Minibinder design against RsbRD

The surface this binder covers combines hydrophobic and charged side chains on several helices, a connecting loop, and a stretch near the end of the target chain. It belongs to a bacterial protein containing the N-terminal domain of the RsbT co-antagonist RsbRD. The binder has 71 residues and three helices. All structures and binding outcomes here are computational estimates, and none has been measured.

Target sequence: MTLRDLLQEKKTAIVERWLEDILATYASDASSFLRRERDPFANPVSHAFRVGTRAIFENIVEGLDADTVCRHLNEIIKIRAIQDFSPSRAVSFVFLLKKAIRTELGNDIEDRQLSKELAEIDTDIDQIALFAFDIYSRCREQVYELRVNEVKRSVSALMGRFTGNDSDPESLPGPSGGNKSSGNPKPDSLPRLSDDDGLSGDSSSVRGGKK

Starting binder, the first working design: DTEKEIMNLIYAVKLLGTYIMLKAADGDDVDKLYKVFLEDLEKLKEKGGDDPDIKEIIKLRYELVKEYLEQ

Computed backbone of the complex, before any changes:
């Protein structure tokens, strides 16, 4: 029995342990959100973790395909980059797979032939971690840019109340430069939050019992 | 308990909003994710009631993501 045959036999147990080890790196309230039992339509973020860990493991066992692995890494790493993990912590989930494999193999790793084959798997995992680092760097820069914009919005609101409760001329045009252009539907096709065009917080007209 | 649920919803809308924008930047379809994002915002609005800090979070998150997707 080759190591790859044994890994196939233990696939479900290894992937479940790996996923649980990843989720254990979160604080309890973040872990609760990620563990929401909703299906992919209700919790797409948790779905990306479950799908990605399984697909990456399968690719390691069946033969490493960098394009497929990086597609799944990209989804997981986006989430880790948003969550403010340091670079090493954001990527370290890849190395948790080494631990999950060894835990599930147990005493079988005492076989010298399996141990040699396991070293080849470790090399593949190390390469995946290098891909993950490159992806993290790109995602982190994007997240930082988005947050700078959010801070600018907050500072503008505060300065309007404090220094220029008059109409400070906003010299900030809307976003210019199409960072994304597509043949997407017209802007009015986006669903809207309730009371989007109304003033929130003021008592509006009575909500009649309409059908 | 209710305070913990509000904190979880705040965490969820912040994470989902940024994730949606990153996926949109890659050219991915985000329609289903955006619907979930709006649902979480609606839950946060219901649970937060008239709290002005929660109203501000909802407004800033909603506008940030909406404006990003519309450009």
């Amino acid at each position: 029995m080759t190591l790859r045959d044994l890994l196939q036999e233990k696939k479900t147990a290894i992937v479940e342990r790996w996923l649980e080890d990843i989720l254990a790196t979160y604080a309890s309230d973040a872990s609760s959100f990620l563990r929401r039992e909703r299906d992919p339509f209700a919790n797409p973020v948790s779905h990306a973790f479950r799908v990605g860990t399984r697909a990456i493991f399968e690719n390691i066992v069946e033969g490493l395909d960098a394009d497929t692995v990086c597609r799944h890494l990209n989804e997981i790493i986006k989430i880790r980059a948003i969550q403010d993990f340091s670079p090493s912590r954001a990527v370290s989930f890849v190395f948790l797979l080494k631990k999950a494999i060894r835990t599930e193999l147990g005493n079988d790793i005492e076989d010298r032939q399996l141990s040699k084959e396991l070293a080849e798997i470790d090399t593949d995992i190390d390469q995946i971690a290098l891909f993950a680092f490159d992806i993290y760097s790109r995602c982190r820069e994007q997240v930082y840019e988005l947050r700078v914009n959010e801070v600018k919005r907050s500072v503008s609101a505060l300065m309007g109340r404090f220094t220029g409760n008059d109409s400070d001329p906003e010299s900030l045009p809307g976003p210019s430069g199409g960072n994304k252009s597509s043949g997407n539907p017209k802007p009015d096709s986006l669903p809207r939050l309730s009371d989007d065009d109304g003033l929130s917080g003021d008592s509006s007209s009575v909500r009649g019992g309409k059908k | 308990d209710t305070e913990k649920e509000i904190m979880n919803l705040i965490y969820a809308v912040k994470l989902l909003g940024t994730y949606i924008m990153l996926k949109a930047a890659d050219g991915d379809d985000v329609d289903k994710l955006y619907k979930v994002f709006l649902e979480d915002l609606e839950k946060l609005k219901e649970k937060g009631g008239d709290d002005p800090d929660i109203k501000e979070i909802i407004k800033l998150r909603y506008e940030l993501v909406k404006e990003y997707l519309e450009q």

1. Problem: What does L22Q, in the binder's first helix, do? Solution: Predicted affinity falls sharply. Leu22 sits among the target's Lys78, Ile82, Gln142, Val143 and Leu146, whereas the glutamine candidate cannot be reliably placed. A polar amide probably suits this largely hydrophobic pocket poorly.

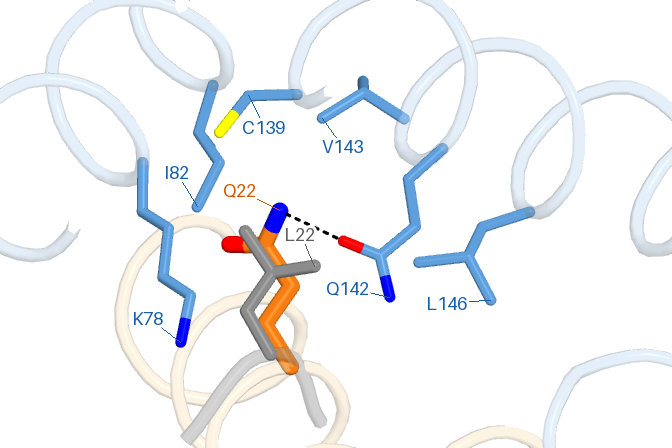
L22Q near target Lys78, Ile82, Val143 and Leu146, with the old side chain gray, the new one orange and target residues blue. Throughout, dashed lines are the polar contacts of just the one model drawn; the text counts only contacts that most of the models share.

2. Problem: How does D26T+K55L, in the first and third helices, fare? Solution: It is a poorer predicted binder. Asp26 hydrogen-bonds to target Asn74 and forms salt bridges with Lys78 and Arg138; threonine only grazes Lys78 and Gln142, and the binder moves. Position 55 makes no consistent contact either way. The lost charge is the likelier cause, though neither edit is tested alone.

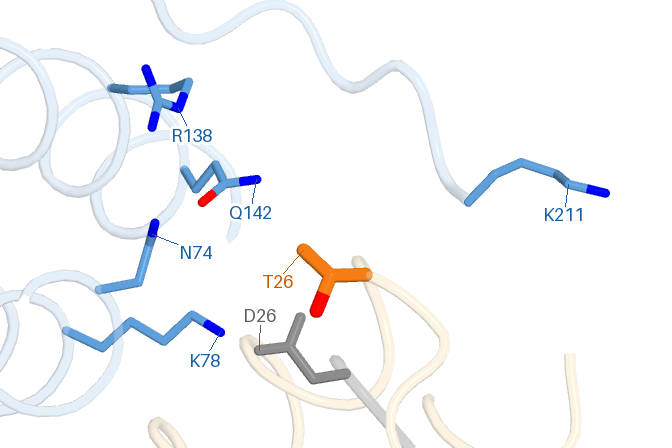
D26T with target Asn74, Lys78, Arg138 and Gln142.

3. Problem: What follows from L22F, an aromatic ring in the first helix? Solution: Predicted affinity falls. Phenylalanine keeps leucine's neighbours and also reaches target Cys139, so extra contact is no guarantee of improvement. Together with the glutamine result, this suggests that the pocket selects for shape as well as hydrophobicity.

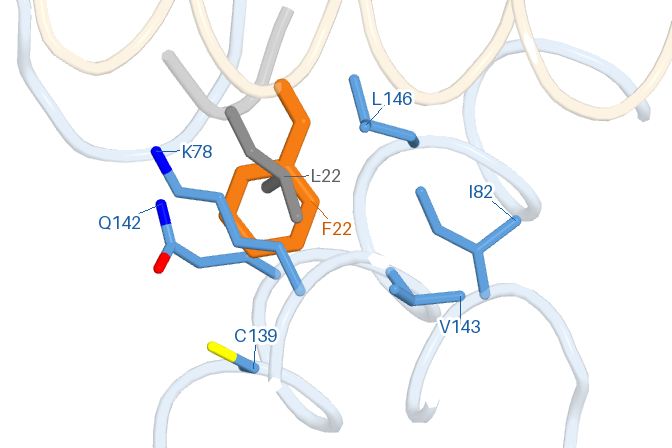
L22F among target Lys78, Ile82, Cys139, Val143 and Leu146.

4. Problem: How does K23W, one position along, compare? Solution: This candidate is a much poorer predicted binder. Tryptophan lies against target Glu75 and Lys78 but cannot replace lysine's salt bridge to Glu75. Binder Tyr19 also loses its hydrogen bond to Glu75, and Leu22 its contact with target Ile82, so the bulky ring may disturb its neighbours.

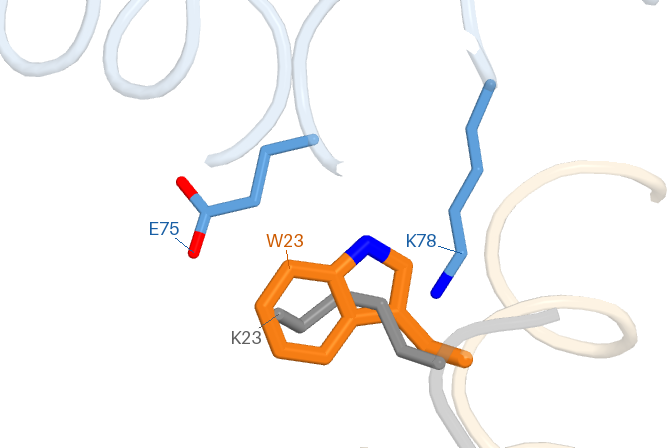
K23W beside target Glu75 and Lys78.

5. Problem: What comes of K45Y+K66Q, in the second and third helices? Solution: Predicted affinity is about unchanged, and the working design stays. Lys45's hydrogen bonds to target Ser194 vanish, as does Lys66's faint contact with Leu190, and neither replacement engages the target consistently. The binder moves, its Tyr34 and Leu38 leaving target Pro191. These losses do not explain the level result.

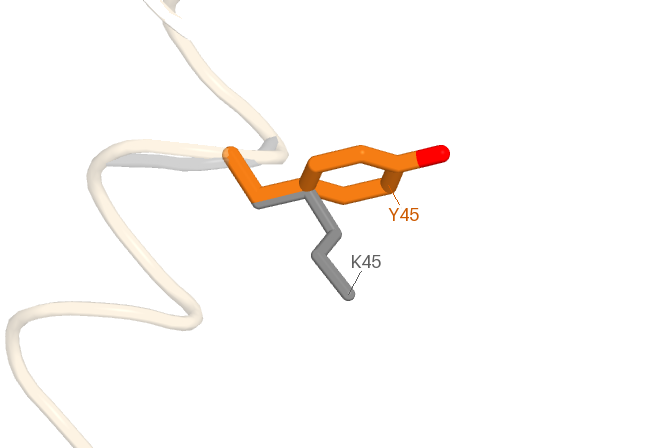
K45Y with the old binder overlaid on the new pose and no target residue near enough to draw.

6. Problem: And K45Y by itself? Solution: Predicted affinity drops steeply. The Ser194 bonds again disappear and the binder shifts, with its Ile20 and Tyr34 meeting target Leu193 in place of Leu41. Comparison with the previous candidate suggests that K66Q offsets the damage, but the contacts do not show how.

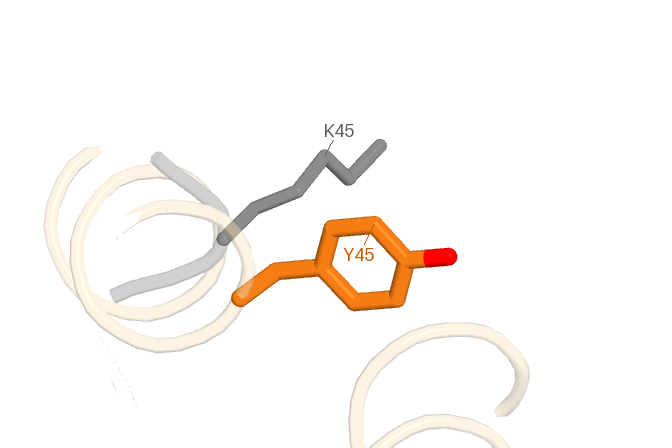
K45Y alone, with the old binder overlaid on the new pose and no target residue within drawing range.

7. Problem: What happens with E42Q, which removes a charge from the second helix? Solution: Predicted affinity holds roughly steady. Glu42 touches target Leu193 and hydrogen-bonds to Ser194, while glutamine makes no lasting contact. The binder repositions, and its Lys45 loses the bond to Ser194's backbone. These bonds therefore seem dispensable, though the working design keeps Glu42.

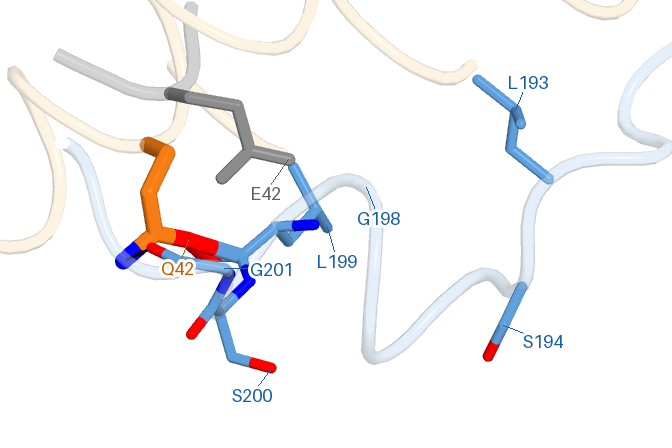
E42Q near target Leu193, Ser194 and Leu199.

8. Problem: How does N8F+L41Y, in the first and second helices, turn out? Solution: It is a far poorer predicted binder, with no dependable placement on the target. In the working design, Asn8 just brushes target Asp29 and Leu41 rests against Leu193. Either larger ring might crowd its surroundings, but their effects cannot be separated.

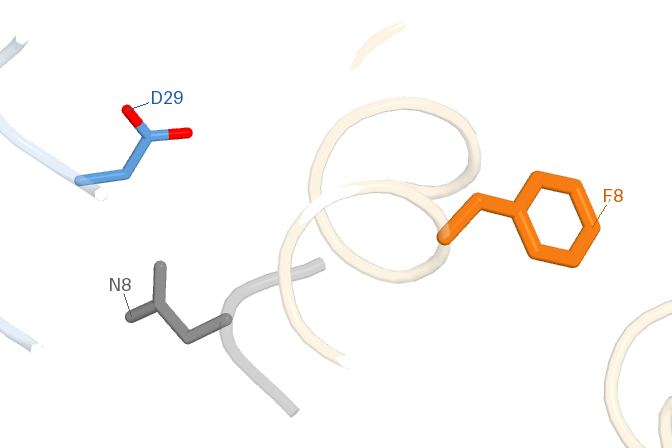
N8F near target Asp29, with the candidate overlaid on the earlier design's pose.

9. Problem: What does K23E, a charge reversal in the first helix, do? Solution: Predicted affinity hardly moves, and Lys23 stays. Lysine pairs with target Glu75 while sitting near the similarly charged Lys78; glutamate pairs with Lys78 while sitting near Glu75. Each trades an attraction against a repulsion, which may explain why either charge is tolerated where tryptophan is not.

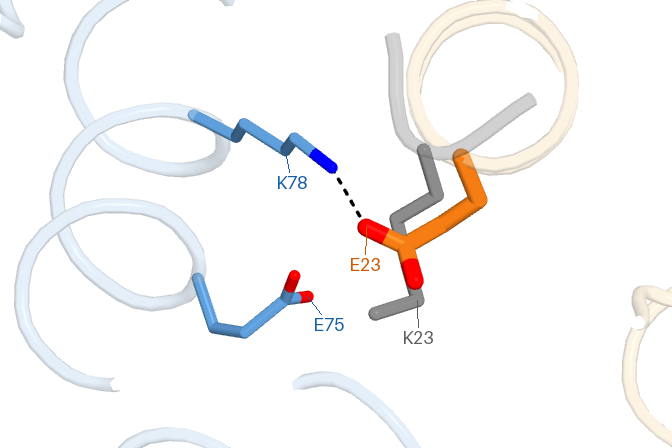
K23E beside target Glu75 and Lys78.

10. Problem: What is the effect of L38F, in the second helix? Solution: The candidate is an about equal predicted binder and is not adopted. Leucine touches target Pro191, and phenylalanine extends to Arg192 and Leu193. As the binder adjusts, its Tyr34 gains a hydrogen bond to Pro191's backbone, but Leu41 and Glu42 lose Leu193. Gains and losses plausibly cancel.

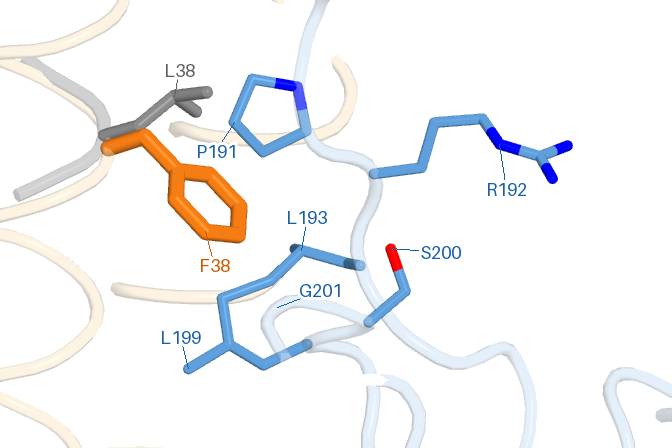
L38F with target Pro191, Arg192 and Leu193.

11. Problem: What about L15F, in the first helix? Solution: Predicted affinity rises, and this becomes the working design. Phenylalanine retains leucine's contacts with target Phe33, Val45 and Ile82 and adds Ile79 and Gln83. The ring probably fills this hydrophobic patch more completely. The gain comes despite binder Lys45 losing its bond to the backbone of target Ser194.

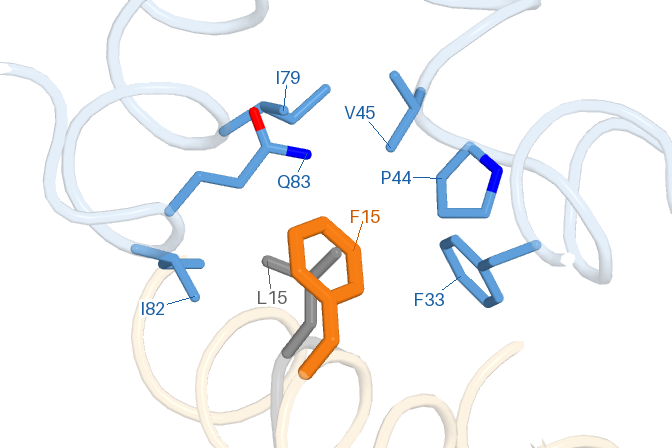
L15F among target Phe33, Val45, Ile79, Ile82 and Gln83.

12. Problem: How does Y19L+M21R, both in the first helix, compare? Solution: It is a better predicted binder, and both edits join the working design. Leu19 keeps tyrosine's contacts with target Pro44 and Ile82 but gives up Lys78, Ile79 and the hydrogen bond to Glu75. Arg21 touches target Leu146, as methionine does, and adds a salt bridge to Glu150. The binder settles differently, its Asp28 pairing with Lys78. The new charge pairs may help, but neither edit can take sole credit.

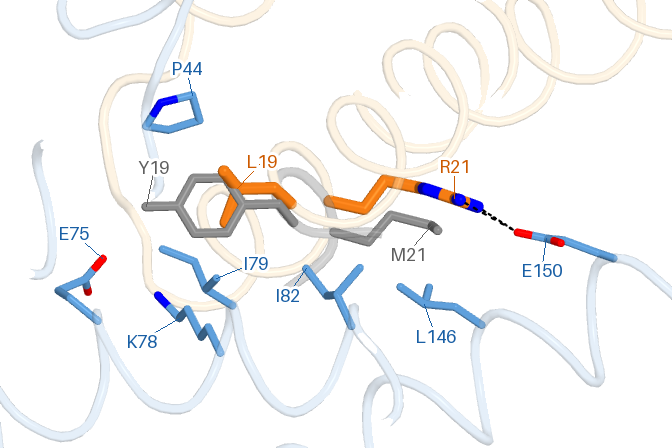
Y19L+M21R with target Pro44, Glu75, Lys78, Ile82, Leu146 and Glu150.

13. Problem: What results from K23P+R61K, in the first and third helices? Solution: Predicted affinity plunges, and no trustworthy complex emerges. In the working design, Lys23 pairs with target Glu75 and Arg61 with Glu150. Lysine preserves the charge at 61, whereas proline removes it at 23 and tends to break helices. Proline is the stronger suspect, though it is not tested alone.

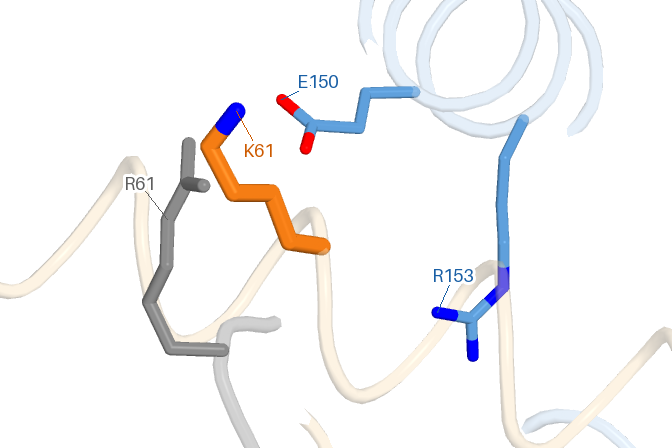
R61K near target Glu150 and Arg153, with the candidate overlaid on the earlier design's pose.

14. Problem: Where does T18G, in the first helix, leave the binder? Solution: Predicted affinity falls. Threonine nestles against target Ile82; glycine only skims Ile82 and Leu146, and the binder shifts. Removing the side chain probably leaves a gap and may loosen the helix.

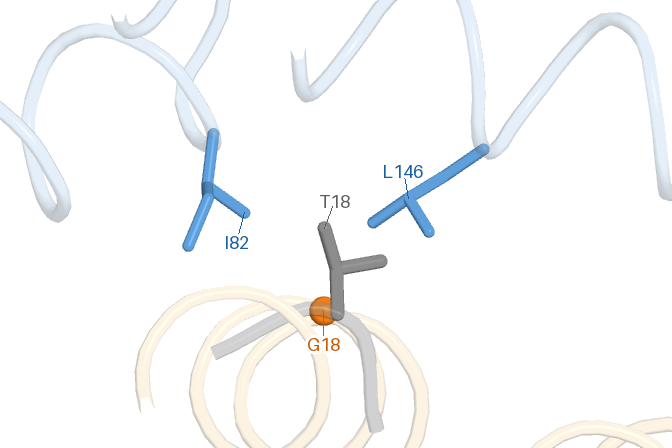
T18G beside target Ile82 and Leu146.

15. Problem: What does L16F, in the same helix, bring? Solution: Predicted affinity stays much the same, so Leu16 remains. Leucine makes only glancing contact with target Phe41 and Pro44, while phenylalanine sits more firmly against Pro44. This position seems to have room for a ring but little to gain from one.

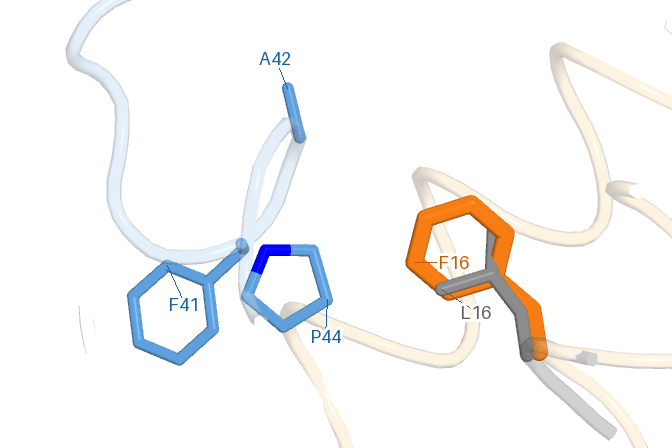
L16F near target Phe41, Ala42 and Pro44.

16. Problem: How does D29Y, in the loop after the first helix, fare? Solution: The candidate is a far poorer predicted binder, and its position on the target is uncertain. Binder Asp29 has no persistent target contact, so lost contacts cannot explain this. It may instead support the binder's own turn between helices.

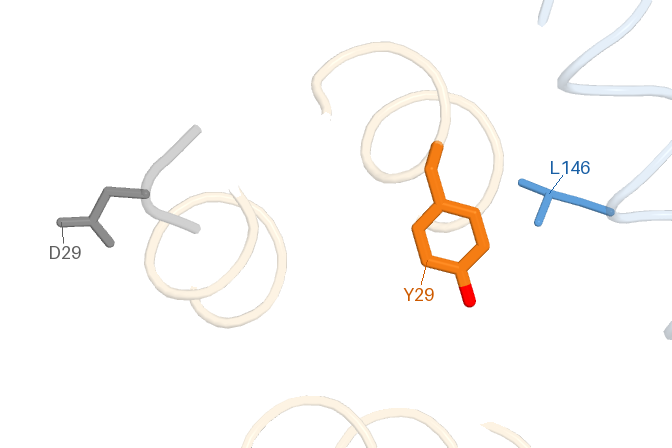
D29Y near target Leu146, with the candidate overlaid on the earlier design's pose.

The best design overall carries L15F+Y19L+M21R. It is a far better predicted binder than the start, and its interface is modelled with confidence.

Final binder: DTEKEIMNLIYAVKFLGTLIRLKAADGDDVDKLYKVFLEDLEKLKEKGGDDPDIKEIIKLRYELVKEYLEQ

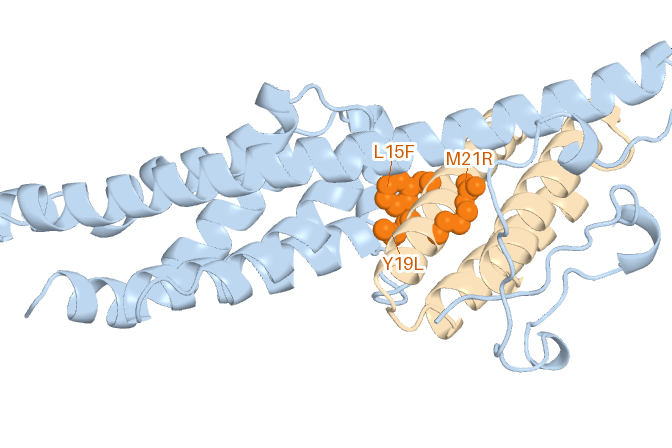
The final complex, with the target pale blue, the binder pale orange and side chains that differ from the start as orange spheres.

The predictions favor a binder whose first helix closely fits the hydrophobic surface around target Ile82. That means phenylalanine at binder position 15, facing target Phe33, Val45 and Ile79; a side chain such as threonine at 18; and leucine at 22, facing Val143 and Leu146. Leu19 and Arg21 are favored as a pair, with the arginine reaching target Glu150. Beside this core, the predictions favor either charge at 23 and probably aspartate at 26, near target Lys78. The second helix's contacts with target Pro191 to Ser194 appear more negotiable, as positions 38 and 42 tolerate change.

The predictions argue against glutamine or phenylalanine at 22, tryptophan at 23, glycine at 18, tyrosine at 29 and tyrosine on its own at 45. Proline at 23 and rings at 8 and 41 are also suspect, though seen only in paired edits.